# Antibody Fv design against immunity protein 51

The target is immunity protein 51 of a polymorphic toxin system from Thermomonosporaceae. Its binding site mixes acidic side chains, histidines, aromatic rings and exposed backbone, so a binder has to cover nonpolar surface while replacing the hydrogen bonds that polar groups would otherwise make with water. All structures here are predicted, and every outcome is inferred from them without any measurement.

Target sequence: MGFYFSYADGAGPGFDVPGHVMADVREVLRIAVAHAGADCPVQVHKFESNDGWHVGPEECRAIADLLDGAEAEKAVSTYGTFVDGIPDGLVGEVRALGEFSAQAVERGGFHVS

Starting Fv: VH: EVQLVQSGAEVKKPGESLKISCKGSGYSFEGYRIGWVRQMPGKGLEWMGLIFIDDSRTEYSPSFQGQVTISADKSITTAYLQWSSLKASDTAMYYCARLAPIGDEYSESWGQGTLVTVSS VL: DIVMTQTPLSSPVTLGQPASISCRSSQSLADKYGYNDLSWLQQRPGQPPRLLIYEADKRMSGVPDRFSGSGAGTDFTLKISRVEAEDVGVYYCMQERRRTLTFGGGTKVEIK

Structure prediction before any mutation:
Amino acid sequence: MGFYFSYADGAGPGFDVPGHVMADVREVLRIAVAHAGADCPVQVHKFESNDGWHVGPEECRAIADLLDGAEAEKAVSTYGTFVDGIPDGLVGEVRALGEFSAQAVERGGFHVS
Amino acid sequence: EVQLVQSGAEVKKPGESLKISCKGSGYSFEGYRIGWVRQMPGKGLEWMGLIFIDDSRTEYSPSFQGQVTISADKSITTAYLQWSSLKASDTAMYYCARLAPIGDEYSESWGQGTLVTVSS
Amino acid sequence: DIVMTQTPLSSPVTLGQPASISCRSSQSLADKYGYNDLSWLQQRPGQPPRLLIYEADKRMSGVPDRFSGSGAGTDFTLKISRVEAEDVGVYYCMQERRRTLTFGGGTKVEIK
Repeated sequence: MGFYFSYADGAGPGFDVPGHVMADVREVLRIAVAHAGADCPVQVHKFESNDGWHVGPEECRAIADLLDGAEAEKAVSTYGTFVDGIPDGLVGEVRALGEFSAQAVERGGFHVS
Repeated sequence: EVQLVQSGAEVKKPGESLKISCKGSGYSFEGYRIGWVRQMPGKGLEWMGLIFIDDSRTEYSPSFQGQVTISADKSITTAYLQWSSLKASDTAMYYCARLAPIGDEYSESWGQGTLVTVSS
Repeated sequence: DIVMTQTPLSSPVTLGQPASISCRSSQSLADKYGYNDLSWLQQRPGQPPRLLIYEADKRMSGVPDRFSGSGAGTDFTLKISRVEAEDVGVYYCMQERRRTLTFGGGTKVEIK
């Protein structure tokens, strides 16, 4: 079962991340949030299940700062120092999450479904 | 850890309304989703749709869109399945279920089922 | 809509012998990375369904290793290497696309 990210305002399109890659995406985000420090508003537990979690605009702004553009490659590279190999496509999925989060700031955030 | 408890069996006549419930417990998170499954007597399983309890967003199977209403009351963590006018063909067992990945695992819970019998 | 077709409808099996259940989908269940969104459920008599296998070949925690799933694309198989009395029931394949979810028609496993 996969994860579907959709803008809170109901506009489309959303995007999918398959469950097997989402595990790695979540850990990339967790590490990036940990490095950002205690003031980072991102609640990583919202990415642990597809139960309809709402990721608000403030969290989206922070995720975009952590993962948008070249930050996605840096975040995945850091994660790669903790694991034996990175799944194909991981950088692409992490970058997509950063880009989607940047767009979601003005759309009320997004849901993780 | 998540438990789903459904309301009791119902015997109804065609044309009557009905609302059955599925109460969840064991949550430690803000998000929550419940799906509904129909099983007609002697038949297989059919997906009806789901609801996200927190904000009552629904997603219906095309076969059930407009045929039933799925709703929720988040204050008591309960999902509902409702008919405005029952038909004999609504006679079935109805299950609620939560099927969701959590972390690196897959969470699964099913309600015990609610038997609905509609006969004239 | 994705149609799921199971064979056989009924599989009477001698205790200790293998059982094999086939599921075909009308469309590929592979995601963009080649992983398959196909699950297997068991429903024992008088009980709710129980998930056995997800992602075509991954066993749920607590499911005995005599249950194995395989296949890709449109063709999938559930195998029980040695059927036990407790394995009696109906088995369903299920596809898990994010906006749709459909079941196969079911295969009854029974002891002969």

Binder residues carry H: for the heavy chain or L: for the light chain, and target residues have no prefix. Numbering is sequential along each chain and follows no antibody scheme. Each mutant is built on the running best, initially the starting Fv, and compared with it.

## The Asn50–Trp53 segment and the surrounding rim

In H:R57Q + H:D104F, the outgoing arginine of CDR-H2 hydrogen-bonds to the Gly52 backbone and lies against His111, while the CDR-H3 aspartate only grazes Ala23 and Arg26. The mutant underperforms severely in silico and is dropped. The model finds no reliable placement for it, so no new contacts can be read. Losing the arginine's reach may matter, but the two substitutions cannot be separated.

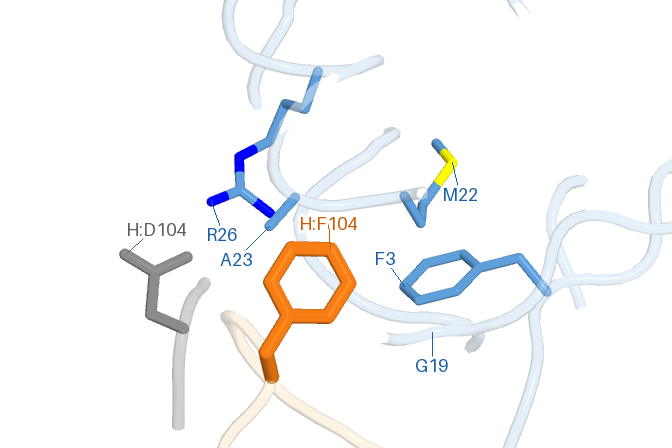
H:D104F near Ala23 and Arg26, with the old side chain in gray, the new one in orange and target residues in blue. The close-ups each come from a single predicted structure, whose polar contacts are dashed; a bond that most other predictions lack is treated as absent in the text.

H:A100V + L:Y35H changes an alanine that brushes Met1, Asn50 and Asp51, and a tyrosine resting on His20. The modelled interface improves, and this becomes the running best. H:Val100 remains marginal and L:His35 still meets His20, while the H:Gly103 bond to Arg26 and the L:Tyr33 contact with Gly89 lapse. These contacts do not explain the gain.

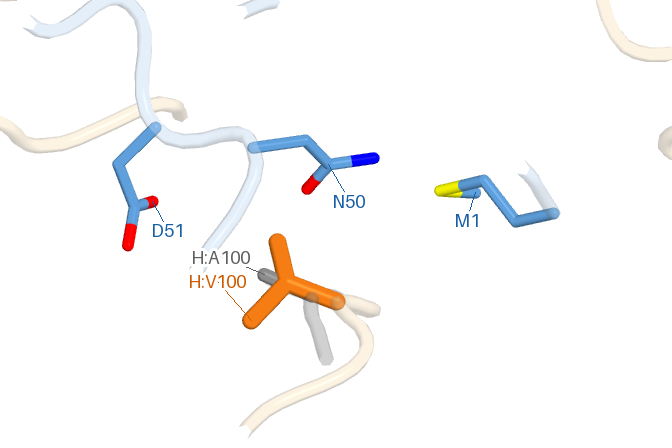
H:A100V beside Met1, Asn50 and Asp51.

H:G31A + H:D55E enlarges two lightly engaged residues, the glycine near Asp51 and Trp53 and the aspartate near His111. The pair is computed to be strongly unfavorable and is not kept. The H:Ala31 backbone bonds to Ser49 and H:Glu55 to His111, but H:Arg33 stops packing against Asn50 and Asp51, and H:Arg57 loses Gly52. The added bonds seem to come with a shift that costs more than they provide.

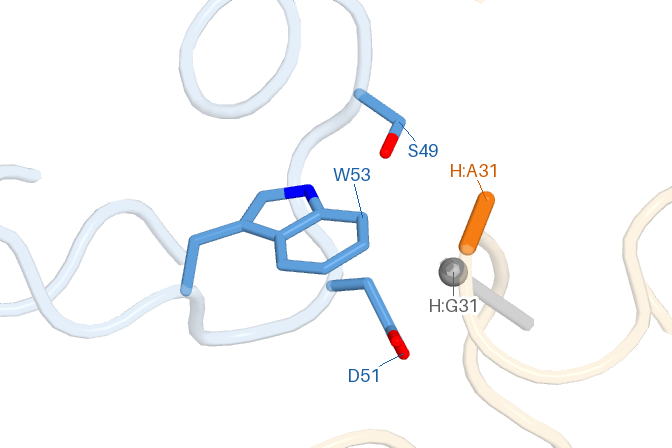
H:G31A near Ser49, Asp51 and Trp53, with the old binder superimposed on the new pose.

H:F52W + H:G103Y replaces a phenylalanine covering Asp51, Gly52 and Ser113, and a glycine skirting Arg26 and Glu48. The modelled interaction gets weaker, so the running best stands. Tryptophan keeps the same partners and tyrosine lies against Ala23 and Arg26, while H:Arg57 trades its Gly52 bond for one to Ser113. The extra bulk may fit poorly at either position.

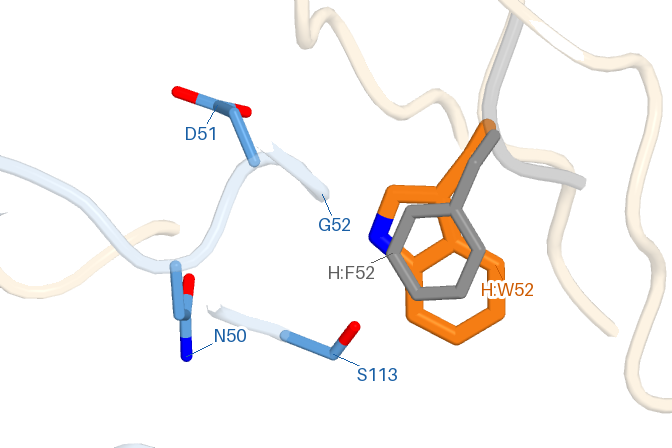
H:F52W with Asp51, Gly52 and Ser113.

H:G103L + L:K32S alters the same glycine and a CDR-L1 lysine that forms a salt bridge with Glu93. By the model, this mutant is less likely to bind, and it is set aside. Leucine makes no firmer contact than glycine, and serine merely brushes Pro18. The lost charge pair is a plausible cause, though CDR-H3 may also prefer glycine's backbone freedom.

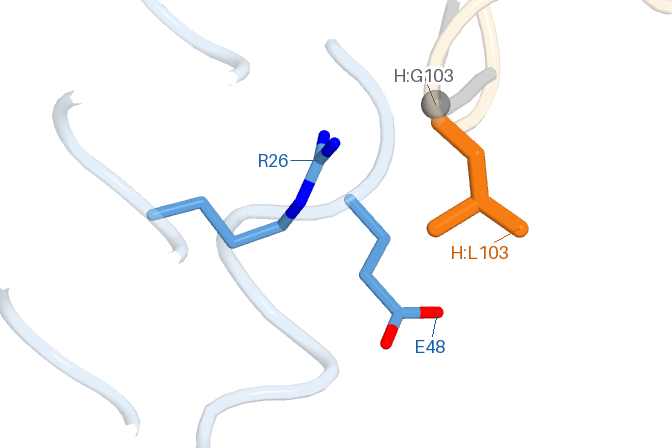
H:G103L beside Arg26 and Glu48.

H:Y32T + H:R33P changes neighbors in CDR-H1. The tyrosine shares a backbone hydrogen bond with Asp51, and the arginine both bonds to and lies against Asn50 and Asp51. The modelled interface deteriorates sharply, and the pair is discarded. Proline retains the packing, but both positions lose their hydrogen bonds, and the H:Arg98 salt bridge to Asp51 breaks. Proline has no hydrogen-bond donor, which probably helps unravel this network.

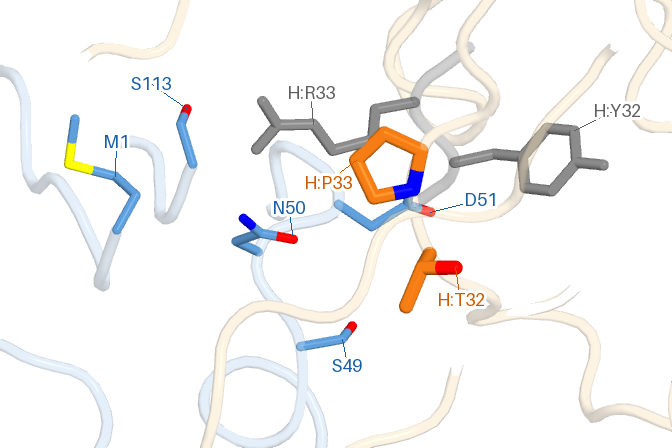
H:Y32T + H:R33P near Ser49, Asn50 and Asp51.

H:R57Q + L:Y33F removes the arginine facing Gly52 and His111, plus the hydroxyl of a tyrosine that nestles among Pro18, His20 and Val21 and bonds to Glu93. The model rates the mutant far less likely to bind, and it is dropped. No dependable pose emerges. Both mutants containing H:R57Q behave this way, which casts suspicion on it, although phenylalanine also cannot donate the bond to Glu93.

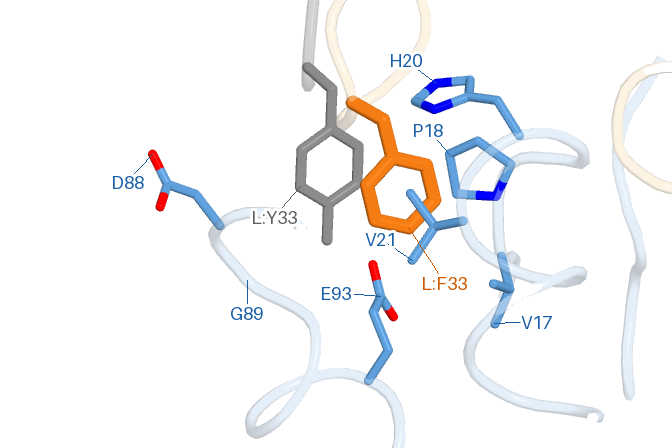
L:Y33F near Pro18, His20, Val21 and Glu93, with the mutant superimposed on the earlier design's pose.

H:G31P + H:I102T replaces the glycine at the fringe of Asp51 and Trp53 and an isoleucine in light contact with Glu48 and Ser49. It outperforms the running best in silico and takes its place. H:Pro31 settles against Trp53, while threonine stays peripheral. Elsewhere, H:Arg57 gains a bond to Ser113 and L:Glu55 reaches His20. Proline suits an aromatic face and may steady the loop, but its contribution is not isolated.

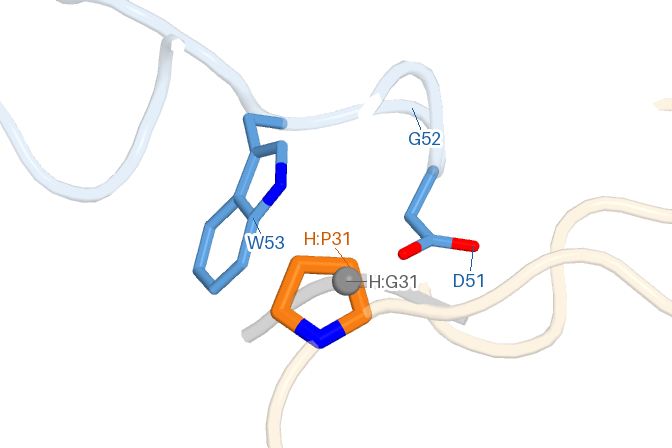
H:G31P with Asp51, Gly52 and Trp53.

## The target's N-terminus and adjoining helix

H:P101I changes a single CDR-H3 residue, a proline lying against Met1, Phe3 and Asn50. The substitution is computed to be favorable and is carried forward. Isoleucine covers Met1, Gly2 and Phe3, and its backbone hydrogen-bonds to Asn50, although H:Arg33 gives up its bond to that side chain. The gain likely comes from combining a nonpolar side chain with a backbone that, unlike proline's, can donate a hydrogen bond.

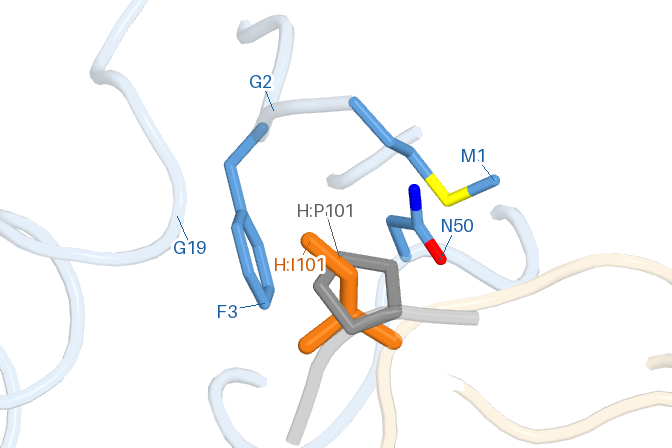
H:P101I among Met1, Gly2, Phe3 and Asn50.

H:T102I + L:E96D restores isoleucine where threonine grazes Glu48 and Ser49, and shortens a CDR-L3 glutamate resting on Met1. The modelled interaction gets stronger, giving a new running best. L:Asp96 bonds to the Met1 backbone through both side chain and main chain, and the H:Gly103 backbone gains a bond to Glu48. H:Ile102 remains marginal. The shorter acid may fit the terminus more closely, though either substitution could contribute.

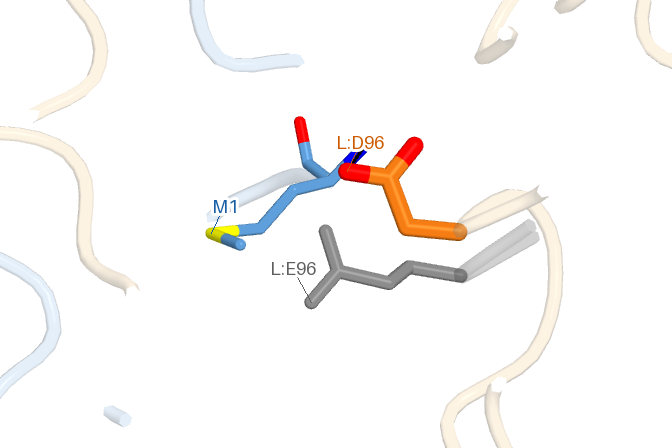
L:E96D beside Met1.

H:D104Y + L:D31E replaces two aspartates. The heavy-chain one skims Ala23 and Arg26, and the light-chain one touches Pro18 and bonds to His20. The modelled interface is essentially unchanged in quality, and the running best stays. Glutamate preserves both contacts, tyrosine scarcely reaches Ala23, and L:Lys32 adds a bond to the Asp16 backbone. Both substitutions appear tolerated, unless their effects cancel.

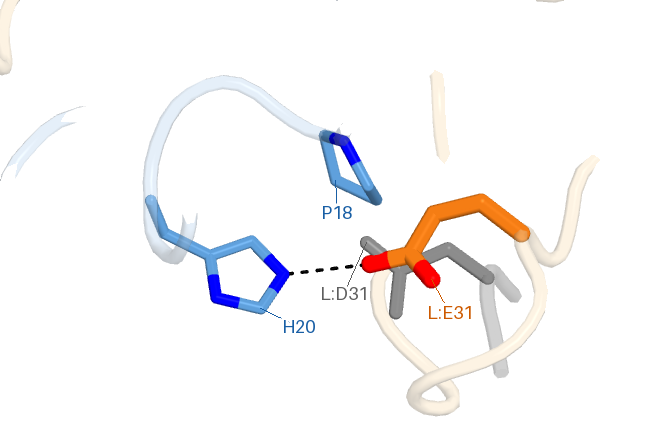
L:D31E with Pro18 and His20.

## Around Asn50, Trp53 and the target's two termini

H:R33S truncates the arginine that still bonds to the Asn50 backbone. The mutant underperforms in silico and is not retained. Serine makes only glancing contact with Asp51, and the backbone bond between L:Asp96 and Met1 also disappears. Together with the earlier proline mutant, this suggests that the position needs a long hydrogen-bond donor.

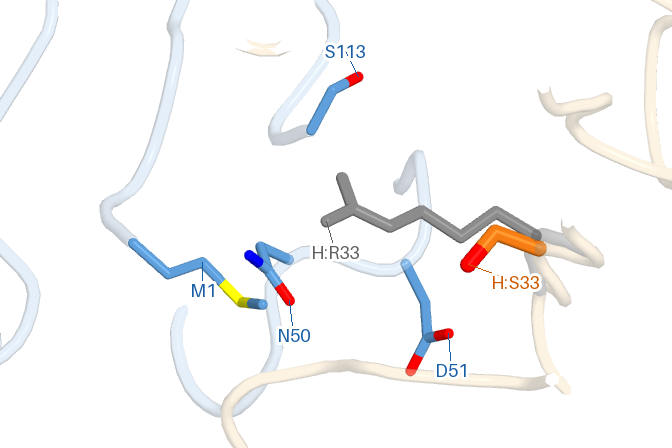
H:R33S near Met1, Asn50 and Asp51.

H:F52R + L:D37L exchanges the ring over Asp51, Gly52 and Ser113, along with an aspartate bonded to the Met1 backbone. The pair is computed to be unfavorable and is dropped. H:Arg52 bonds to His111 and Ser113 but leaves Asp51, H:Arg57 comes off His111, and leucine hardly meets Met1. The new bonds apparently fail to repay the lost aromatic packing, the lost acid at the terminus, or both.

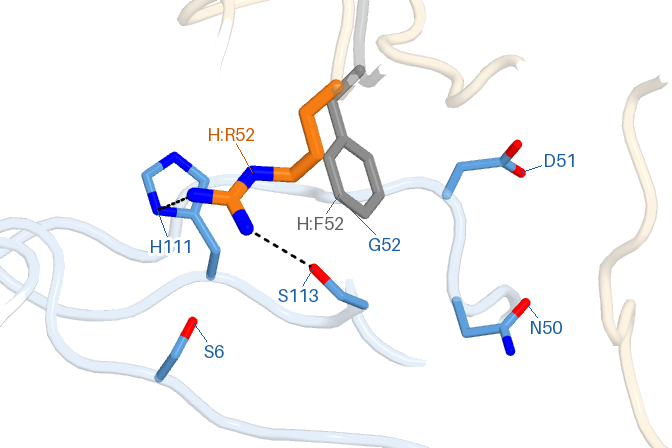
H:F52R with Asp51, Gly52, His111 and Ser113.

H:P31L + H:D104W replaces the proline seated on Gly52 and Trp53 and the aspartate at the edge of Ala23 and Arg26. The modelled interaction gets much weaker, leaving the running best in place. Tryptophan lies against Ala23 and Asp24, but leucine finds no consistent partner. H:Ile101 also loses Gly2, and L:Asp96 loses its backbone bond to Met1. Added rim contact probably cannot offset these losses.

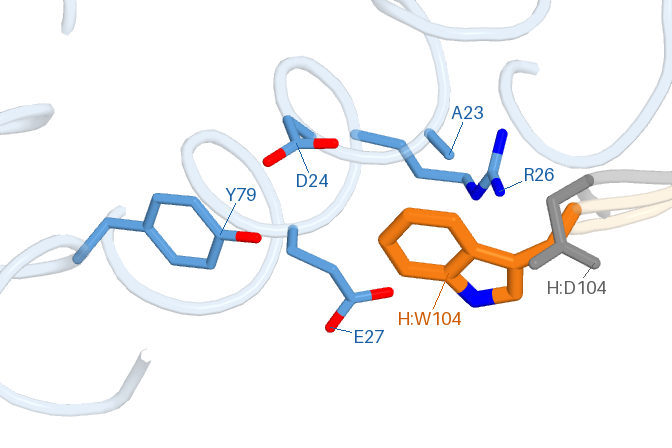
H:D104W near Ala23, Asp24 and Arg26.

L:D96Y puts a ring in place of the aspartate that touches Met1 and bonds to its backbone. The modelled interface deteriorates, and aspartate is kept. Tyrosine preserves the packing and main-chain bond but loses the side-chain bond, while H:Ile101 loses its packing on Met1 and H:Tyr106 its bond there. A compact acceptor seems to suit this spot, consistent with the earlier move away from glutamate.

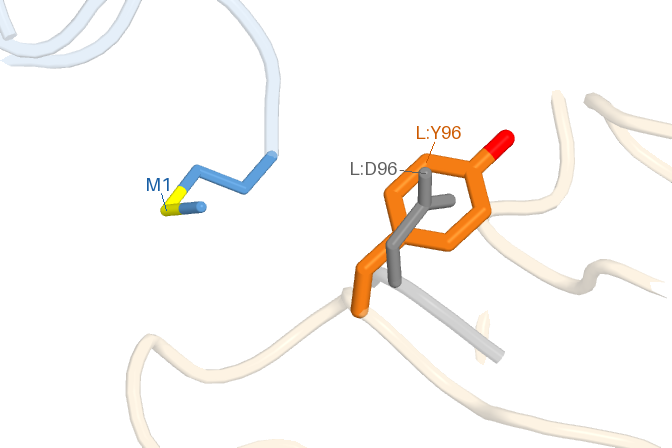
L:D96Y beside Met1.

## The whole interface

The overall best design carries H:G31P + H:A100V + H:P101I + L:Y35H + L:E96D, with H:Ile102 as in the starting Fv. It far outperforms the start in silico, and its interface is predicted with confidence.

Final Fv: VH: EVQLVQSGAEVKKPGESLKISCKGSGYSFEPYRIGWVRQMPGKGLEWMGLIFIDDSRTEYSPSFQGQVTISADKSITTAYLQWSSLKASDTAMYYCARLVIIGDEYSESWGQGTLVTVSS VL: DIVMTQTPLSSPVTLGQPASISCRSSQSLADKYGHNDLSWLQQRPGQPPRLLIYEADKRMSGVPDRFSGSGAGTDFTLKISRVEAEDVGVYYCMQDRRRTLTFGGGTKVEIK

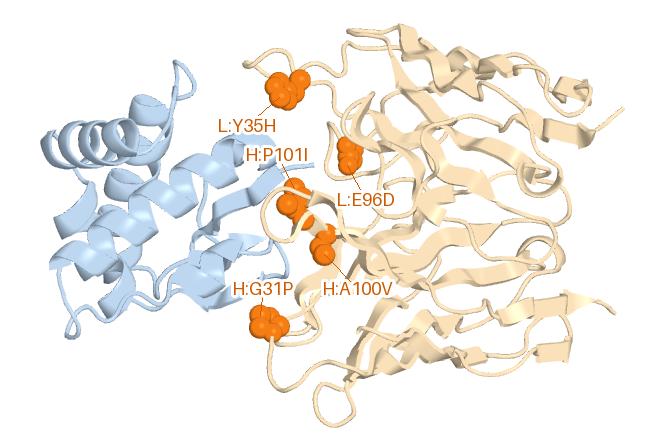
The final complex, with the target in pale blue, the binder in pale orange and side chains that differ from the start as orange spheres.

At the target's N-terminus, the predictions favor nonpolar cover from H:Ile101 and H:Tyr106, with short acids at L:Asp96 and L:Asp37 bonding to the Met1 backbone. Along Asn50–Trp53, they favor a bonding backbone at H:Ile101, a long donor at H:Arg33, a positive charge at H:Arg98 opposite Asp51, and rings at H:Pro31 and H:Phe52. The best model also keeps H:Arg57 on His111, and L:Lys32 and L:Tyr33 paired with Glu93.

The clearest predicted changes to avoid are shortening H:Arg33, putting a bulky ring at L:Asp96 and returning H:Ile101 to proline. Paired substitutions also argue, less directly, against replacing H:Arg57 or enlarging H:Gly103. No mutant with an aromatic residue in place of H:Asp104 improves the model, and the predictions generally favor preserving the central hydrogen bonds over adding contacts at the rim.